# Substitutions in a nanobody against a MerR family regulator

The starting design was a 115-residue nanobody modelled against a mostly helical surface of a bacterial MerR family transcriptional regulator.

Target sequence: MSNDSVKNQPESKTDSQNTAPADDAGVYVISVAAEISGMHPQTLRQYDKLGLVSPSRTEGRNRRYSLRDIALLRAVQKLVGEGINHAGIKRIIELESAMANLSVEVAQLRIEVDALLKENPPKGLATRRKGEVIVYKQEK

Starting nanobody: EVQLVESGGGLVQTGDSLRLSCAASGSDVSINIMAWFRQAPGKQRELVARVLRFGPPYYADFAKVRFTISRDTAKQTVYLQMSSLRPEDTAVYYCAVGDYNGLYWGQGTQVTVSS

The predicted pose of the binder on its target:
């Protein structure tokens, strides 16, 4: 009963034991991706040509769009609706990727700092992170 | 505000595959970044992979060939498909989700790969 979903997707079989659905799997031909995103297929081709949204291709070179490609199409269209030209949109997307990398690095560094502070429970200045009190001033 | 439910860890043998999942929920889930980290005993927590709402995923060098990150936006769920597992992949795996203001962390799921 759980597998009664519509079988309009092609035979999207991943390798061997990978049975999980993947938003990155290119399963939608351009006409379906255009319908889902509410766009004309020629716009999808233009975005591929400009490097804004570049779907995967089959060996026959047919475009195959993933769900993440469709989400990107919608994001690009929103920015177009805000009056941003395609070069600006491409730059915004690049900057968002860079910000995400920095945010992940900051998160990792914060964990390392917190671990160091707990390993050396100082006496002195109190901190409020996670409600822990740390005293730096006193030595044993 | 954001609640994370991790699953999929366990004990496996070298060469096996595992699929980790992490479902995020909350009243205001402005999730732009979903990521997996791992931490082996005595080592620093390290990024495995991260994925945004759009654009290509990013992988650490050790993960590029054997691991695949994906997300299901409708379910607000991030997955890590791990293939060809090796003993050095043994670690606690943490999901992290959020935006550029900060990430929420899961409690972690243990993956143990025996020889």
């Amino acid at each position: 009963m759980s597998n009664d979903s519509v079988k309009n997707q092609p035979e999207s079989k991943t390798d061997s034991q990978n049975t999980a659905p993947a938003d990155d799997a290119g399963v939608y031909v351009i006409s379906v991706a255009a319908e889902i995103s509410g766009m004309h297929p020629q716009t999808l081709r233009q975005y591929d040509k400009l490097g804004l949204v570049s779907p995967s291709r089959t060996e026959g070179r047919n475009r195959r769009y993933s769900l993440r490609d469709i989400a990107l199409l919608r994001a690009v269209q929103k920015l177009v609706g805000e009056g941003i030209n395609h070069a600006g949109i491409k730059r915004i997307i690049e900057l968002e990727s860079a910000m995400a990398n920095l945010s992940v690095e900051v998160a990792q560094l914060r964990i390392e700092v917190d671990a160091l502070l707990k390993e050396n429970p100082p006496k002195g200045l109190a901190t409020r992170r996670k409600g822990e009190v740390i005293v730096y001033k006193q030595e044993k | 505000e954001v609640q994370l439910v991790e699953s999929g860890g366990g004990l496996v043998q070298t060469g096996d595959s595992l699929r980790l999942s992490c479902a995020a929920s909350g009243s205001d889930v402005s999730i732009n970044i979903m990521a997996w980290f791992r931490q082996a005993p005595g080592k620093q927590r390290e990024l495995v992979a991260r994925v945004l709402r759009f654009g290509p995923p990013y992988y650490a060098d050790f993960a590029k060939v054997r691991f695949t990150i994906s997300r299901d936006t409708a379910k607000q769920t991030v997955y890590l498909q791990m293939s060809s597992l090796r003993p050095e992949d043994t670690a606690v795996y943490y999901c992290a989700v959020g935006d550029y203001n900060g990430l929420y962390w899961g409690q972690g799921t243990q993956v143990t790969v025996s020889s």

Numbering runs sequentially along each chain, without an antibody scheme. The nanobody's CDR2 loop set Phe54 against target Leu72 and Ala75, while its Arg50 hydrogen-bonded to target Ser97 and Asn101. CDR1 and CDR3 met the target around Ala100, and framework residues extended the interface to target Gln108, Ile111 and Glu112. All structures and outcomes here were computed, and none was confirmed by experiment.

## 1. Arg50Pro + Pro56Val

In CDR2, Arg50 hydrogen-bonded to target Ser97 and Asn101, and Pro56 grazed target Arg68. The prediction flagged a large affinity loss relative to the parent sequence, meaning the best design so far. No reliable pose emerged. Proline cannot supply arginine's hydrogen bonds and may have distorted the backbone, though neither substitution was tested alone.

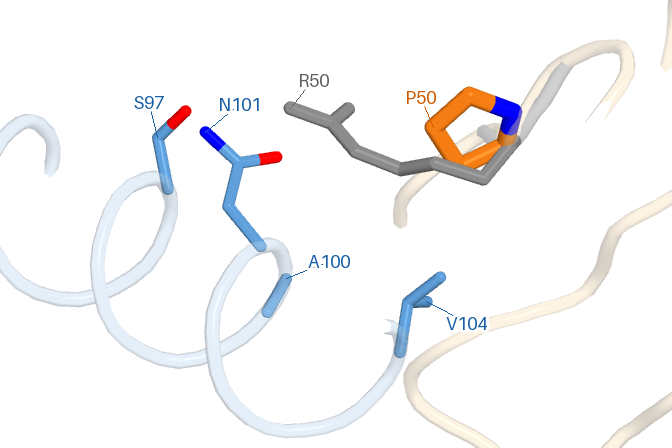
Arg50Pro is overlaid on the parent pose, with the old side chain gray, the new one orange, and target Ser97, Ala100, Asn101 and Val104 blue. Only one of the repeated predictions is pictured each time, with dashes for its possible hydrogen bonds; a bond that most other predictions lack is treated as absent in the text.

## 2. Phe54Gly

The ring of binder Phe54 rested on target Leu72 and Ala75. With glycine there, the parent sequence remained by far the better predicted binder. The variant could not be placed with confidence, suggesting that the ring anchored CDR2 on this hydrophobic patch.

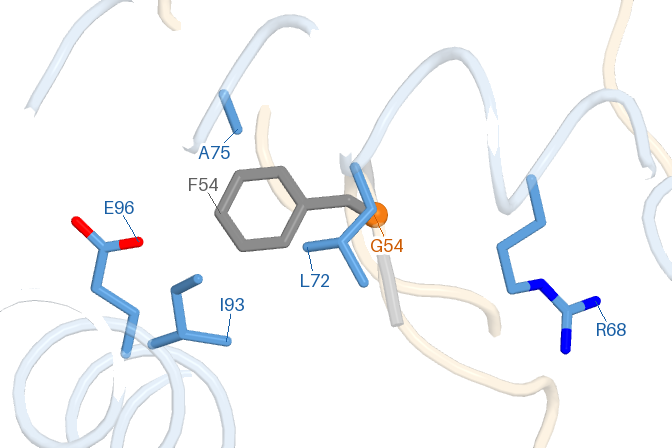
Phe54Gly is shown beside target Leu72, Ala75 and Ile93.

## 3. Ile33Thr + Phe54His

Ile33 in CDR1 touched target Ala100, and binder Phe54 covered target Leu72 and Ala75. When both substitutions were introduced, predicted binding was greatly weakened. The pose became uncertain. Both new side chains were more polar, probably a poor match for these nonpolar partners.

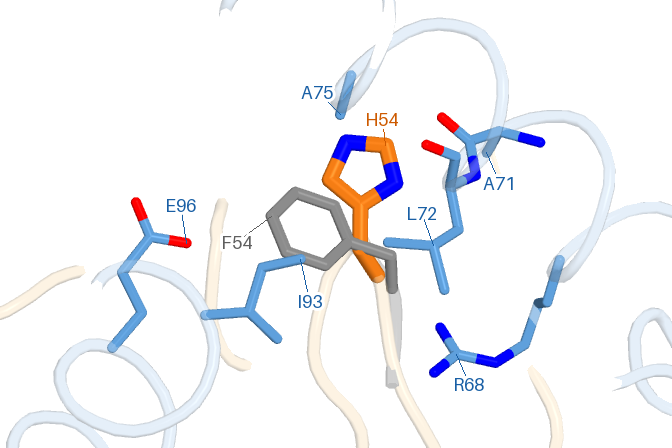
Phe54His is overlaid on the parent pose near target Ala71, Leu72 and Ala75.

## 4. Phe54Tyr + Gly55Leu

Binder Phe54 lay on target Leu72 and Ala75, and its neighbour Gly55 brushed target Arg68. Given this pair, the variant was expected to fall short of the parent sequence in binding. No dependable pose was found. The loss was milder than with other replacements of Phe54, perhaps because tyrosine kept the six-membered ring, although the leucine confounded that comparison.

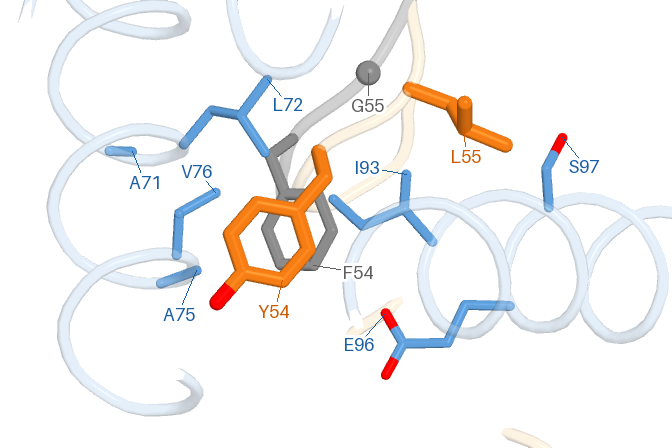
Phe54Tyr + Gly55Leu is overlaid on the parent pose near target Leu72, Ala75, Ile93 and Ser97.

## 5. Tyr58Lys

Tyr58 in CDR2 only just reached target Asn101. After the substitution, computed affinity was about the same, and the parent sequence was kept. Lysine found no lasting partner, suggesting a peripheral position. Elsewhere, binder Tyr100 gained contact with target Glu96, binder Phe37 left target Val104 and Gln108, and binder Arg50 lost its bond to target Ser97.

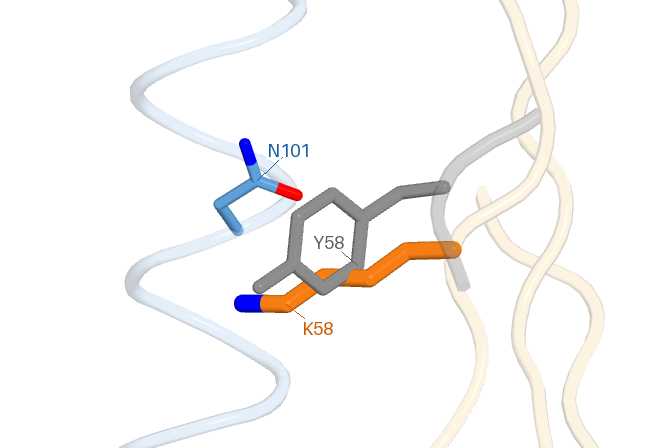
Tyr58Lys is shown beside target Asn101.

## 6. Phe54His + Tyr100His

Binder Phe54 contacted target Leu72 and Ala75, while Tyr100 in CDR3 lay against target Met99 and Ala100. This variant's predicted affinity decreased sharply. Its placement was unresolved, plausibly because the smaller, more polar histidines covered nonpolar surfaces less well.

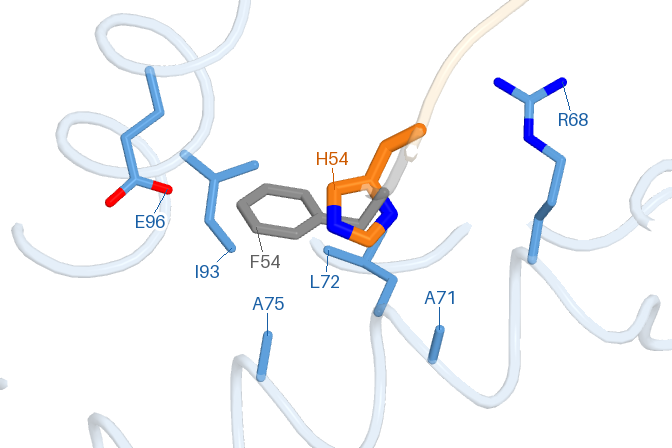
Phe54His is shown with target Ala71, Leu72 and Ala75.

## 7. Val51Glu + Arg53Glu

In CDR2, Val51 leaned on target Arg68, and Arg53 skimmed target Arg68 and Ala71. The prediction flagged a large loss of affinity. No trustworthy pose remained. Glutamates might seem suited to a neighbouring arginine, but target Glu96 was also close and may have repelled the added negative charge.

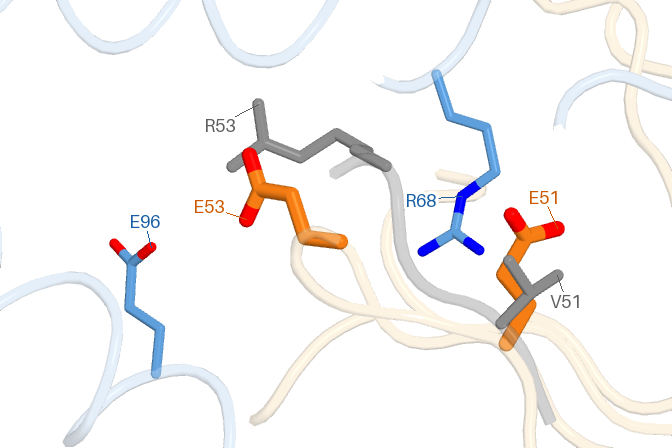
Val51Glu + Arg53Glu is shown with target Arg68 and Glu96.

## 8. Tyr100Leu

Binder Tyr100 covered target Met99 and Ala100. With leucine in its place, the parent sequence was still the better predicted binder. The variant had no clear pose. Hydrophobicity alone seemed insufficient here, so tyrosine's flat ring, its hydroxyl or both may have mattered.

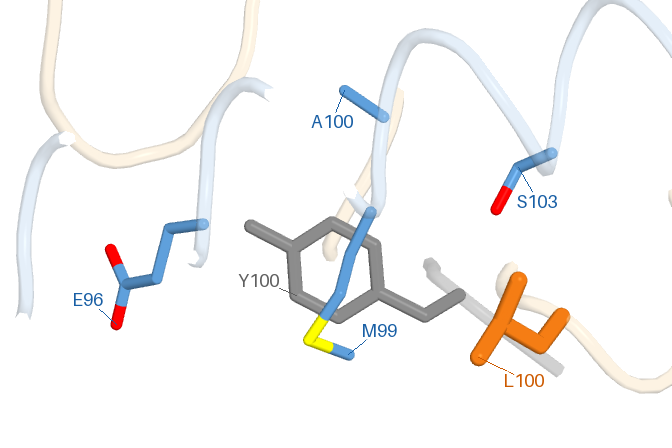
Tyr100Leu is shown with target Glu96, Met99, Ala100 and Ser103.

## 9. Leu103Lys

Leu103 in CDR3 sat against target Val104 and Ala107. When lysine was introduced, modelled binding was much weaker. No convincing complex formed. The likely cost was placing a charge on a nonpolar patch, possibly compounded by repulsion from target Arg110.

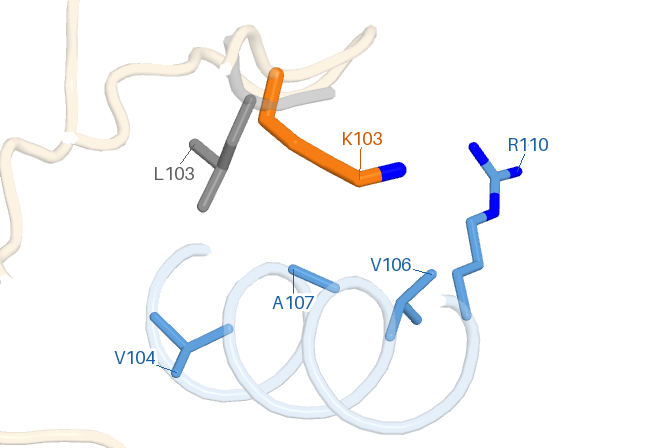
Leu103Lys is shown near target Val104, Ala107 and Arg110.

## 10. Ile33Val + Leu52Phe

Binder Ile33 and Leu52 both touched target Ala100, and Leu52 also made a backbone hydrogen bond with target Arg68. Given these substitutions, the variant was expected to bind less well than the parent sequence. Its pose was uncertain. Valine may have left a gap, or phenylalanine may have crowded the helix.

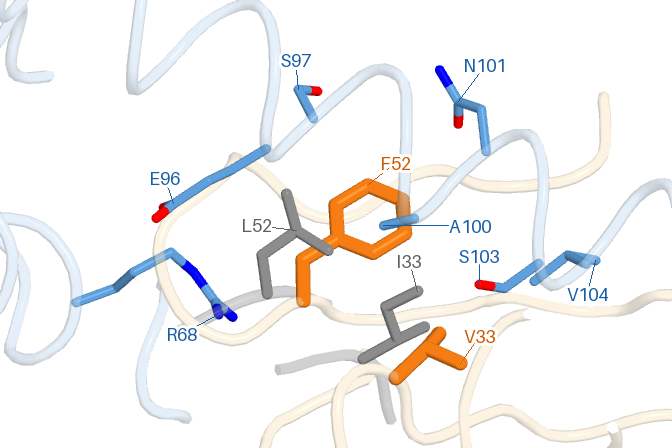
Ile33Val + Leu52Phe is shown with target Arg68, Ser97, Ala100 and Val104.

## 11. Ile33Asn + Arg53Trp

Binder Ile33 met target Ala100, and binder Arg53 lightly touched target Arg68 and Ala71. After the substitutions, predicted affinity was far lower. With no reliable pose, either a polar amide at a nonpolar contact or the bulk of tryptophan could have been responsible.

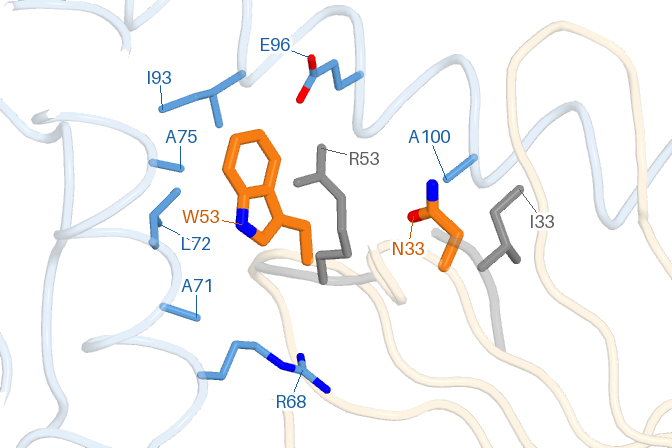
Ile33Asn + Arg53Trp is shown with target Arg68, Ala71, Glu96 and Ala100.

## 12. Phe54Gln + Leu103Trp

Binder Phe54 rested on target Leu72 and Ala75, and binder Leu103 on target Val104 and Ala107. The variant's computed affinity decreased steeply. It could not be positioned reliably. Losing the phenyl ring may have been enough, as in variant 2, so tryptophan's effect remained unknown.

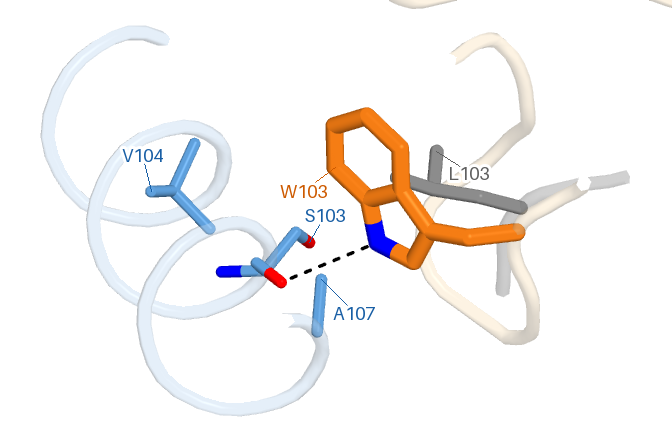
Leu103Trp is shown beside target Ser103, Val104 and Ala107.

## 13. Ile33Met + Phe54Ile

Binder Ile33 contacted target Ala100, and binder Phe54 target Leu72 and Ala75. The prediction flagged a large drop in affinity. No settled pose appeared although both replacements were hydrophobic, which suggested that shape also mattered at one or both positions.

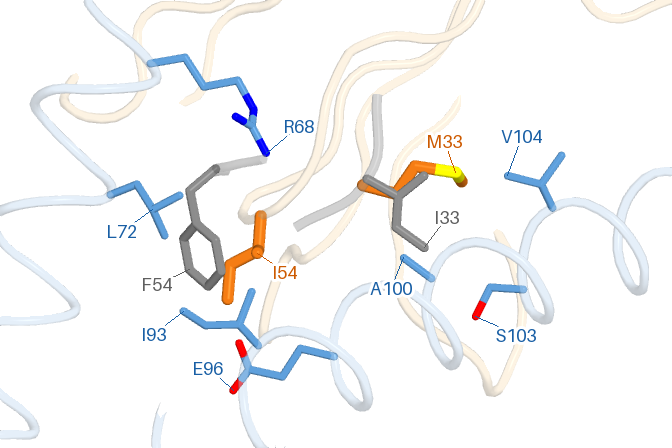
Ile33Met + Phe54Ile is shown with target Leu72, Ile93, Ala100 and Val104.

## 14. Val29Ser + Gly55Arg

Val29 in CDR1 had no persistent target contact, and Gly55 in CDR2 grazed target Arg68. With this pair, the parent sequence was outperformed in predicted binding, and the variant became the new parent.

Binder Arg55 lay against target Ser97 and hydrogen-bonded to it, while binder Ser29 made no steady contact. The pose shifted, bringing binder Ile33, Phe37 and Leu47 onto target Val104, Ile111 and Gln108, respectively. Binder Phe37 left target Val104, and binder Arg45 and Arg50 lost their respective hydrogen bonds to target Gln108 and Ser97. The new arginine's reach seemed the likelier source of the gain, but it was not tested alone.

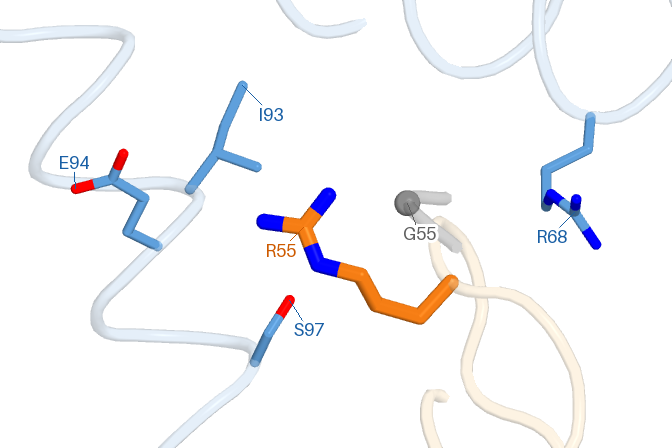
Gly55Arg is shown with target Arg68, Ile93, Glu94 and Ser97.

## 15. Phe54Ile

In the new parent sequence, Phe54 touched target Ala71, Leu72 and Ala75. When isoleucine was introduced, predicted binding was greatly weakened. It kept contact with target Ala71 and Leu72 but missed Ala75. The pose moved, undoing the recent contacts of binder Ile33, Phe37 and Leu47 while forming others, including binder Arg55 with target Ile93. A shorter, branched side chain apparently could not span the patch as the ring had.

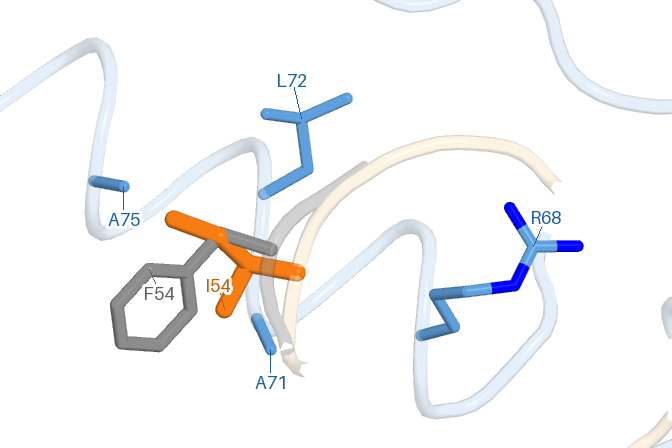
Phe54Ile is shown near target Ala71, Leu72 and Ala75, with the parent overlaid on the variant's pose.

## 16. Leu52Tyr + Pro57Asp

In CDR2, Leu52 now lay against target Ser97 and Ala100, and Pro57 brushed target Asp24 and Arg68. Given this pair, the variant was expected to fall far short of the parent sequence in binding. No credible pose resulted. An aromatic ring at binder position 52 may again have been too bulky, or aspartate may have loosened the loop or repelled target Asp24.

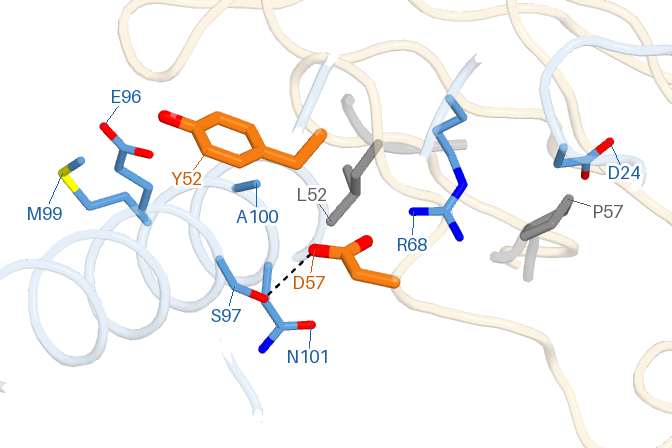
Leu52Tyr + Pro57Asp is shown with target Asp24, Arg68, Ser97 and Ala100.

## 17. Asn32Val

Asn32 in CDR1 made only glancing contact with target Glu96 and Ala100. After the substitution, predicted affinity was higher, and valine was carried forward.

Binder Val32 settled against both residues. As the pose shifted, target Glu96 gained a salt bridge with binder Arg53 and a hydrogen bond with binder Tyr100. Losses included the latter's backbone hydrogen bond with target Ser103 and the packing of binder Arg55 against target Ser97. A compact nonpolar side chain probably fitted the helix better than the amide, helping the other loops reach the glutamate.

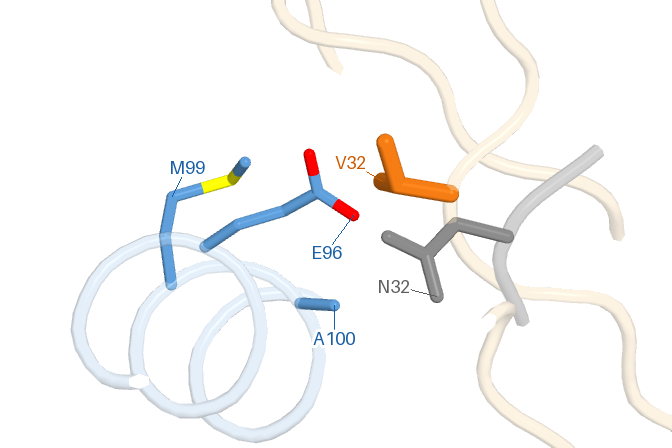
Asn32Val is shown with target Glu96, Met99 and Ala100.

## 18. Leu52Ile + Tyr58Asn

Binder Leu52 contacted target Ser97, Ala100 and Asn101, while binder Tyr58 had no stable partner. The variant's predicted affinity increased, and both substitutions were kept.

Isoleucine touched the same residues as leucine, and asparagine made no lasting contact. Binder Val32 and Pro56 gained contacts with target Met99 and Arg68, respectively, while binder Arg55 lost a backbone hydrogen bond with that arginine. Isoleucine's different branching may have adjusted the loop, but the contacts did not clearly explain the gain or assign it to either substitution.

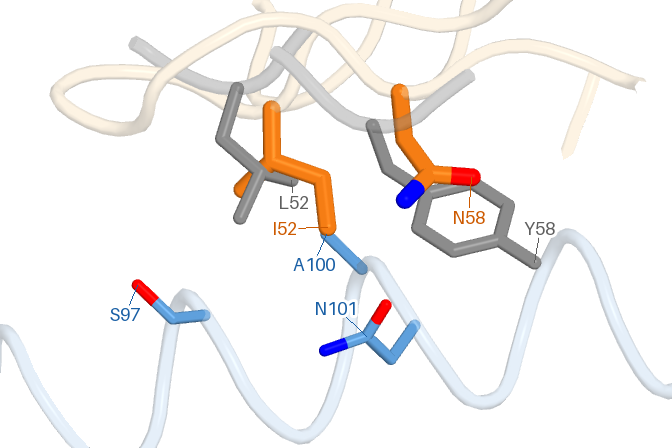
Leu52Ile + Tyr58Asn is shown with target Ser97, Ala100 and Asn101.

## The best design and its lessons

Variant 18 was the best overall, carrying Val29Ser + Asn32Val + Leu52Ile + Gly55Arg + Tyr58Asn. It was predicted to bind far better than the starting design, with a confidently modelled interface.

Final nanobody: EVQLVESGGGLVQTGDSLRLSCAASGSDSSIVIMAWFRQAPGKQRELVARVIRFRPPNYADFAKVRFTISRDTAKQTVYLQMSSLRPEDTAVYYCAVGDYNGLYWGQGTQVTVSS

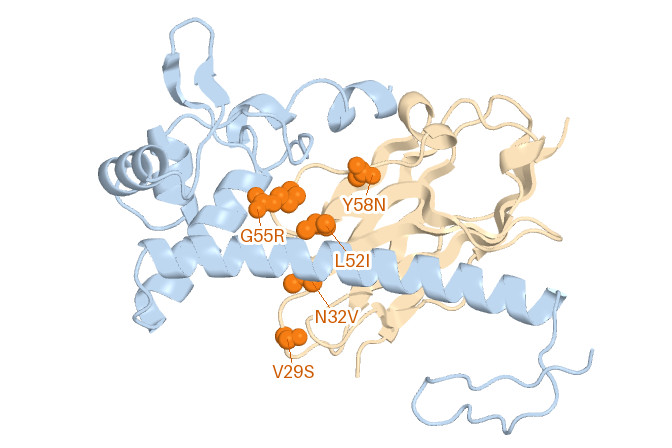
The final complex is shown with the target pale blue, the binder pale orange and the substituted side chains as orange spheres.

The predictions favored phenylalanine at binder position 54, spanning target Ala71, Leu72 and Ala75. Around target Ala100 they favored compact, branched hydrophobic side chains, supplied by binder Val32, Ile33 and Ile52. Polar contacts bordered this core: binder Arg53 and Tyr100 engaged target Glu96, binder Arg55 reached target Ser97, and binder Arg50 held target Asn101. Framework Phe37, Gln44, Arg45 and Leu47 continued the interface from target Val104 to Ala115.

The predictions disfavored every variant that replaced binder Phe54. They also disfavored Tyr100Leu and Leu103Lys in the starting design, although binder Leu103 was not among the final contacts. On the weaker evidence of paired substitutions, they argued for avoiding polar residues at binder position 33, proline at 50, aromatic rings at 52 and added acidic residues in CDR2.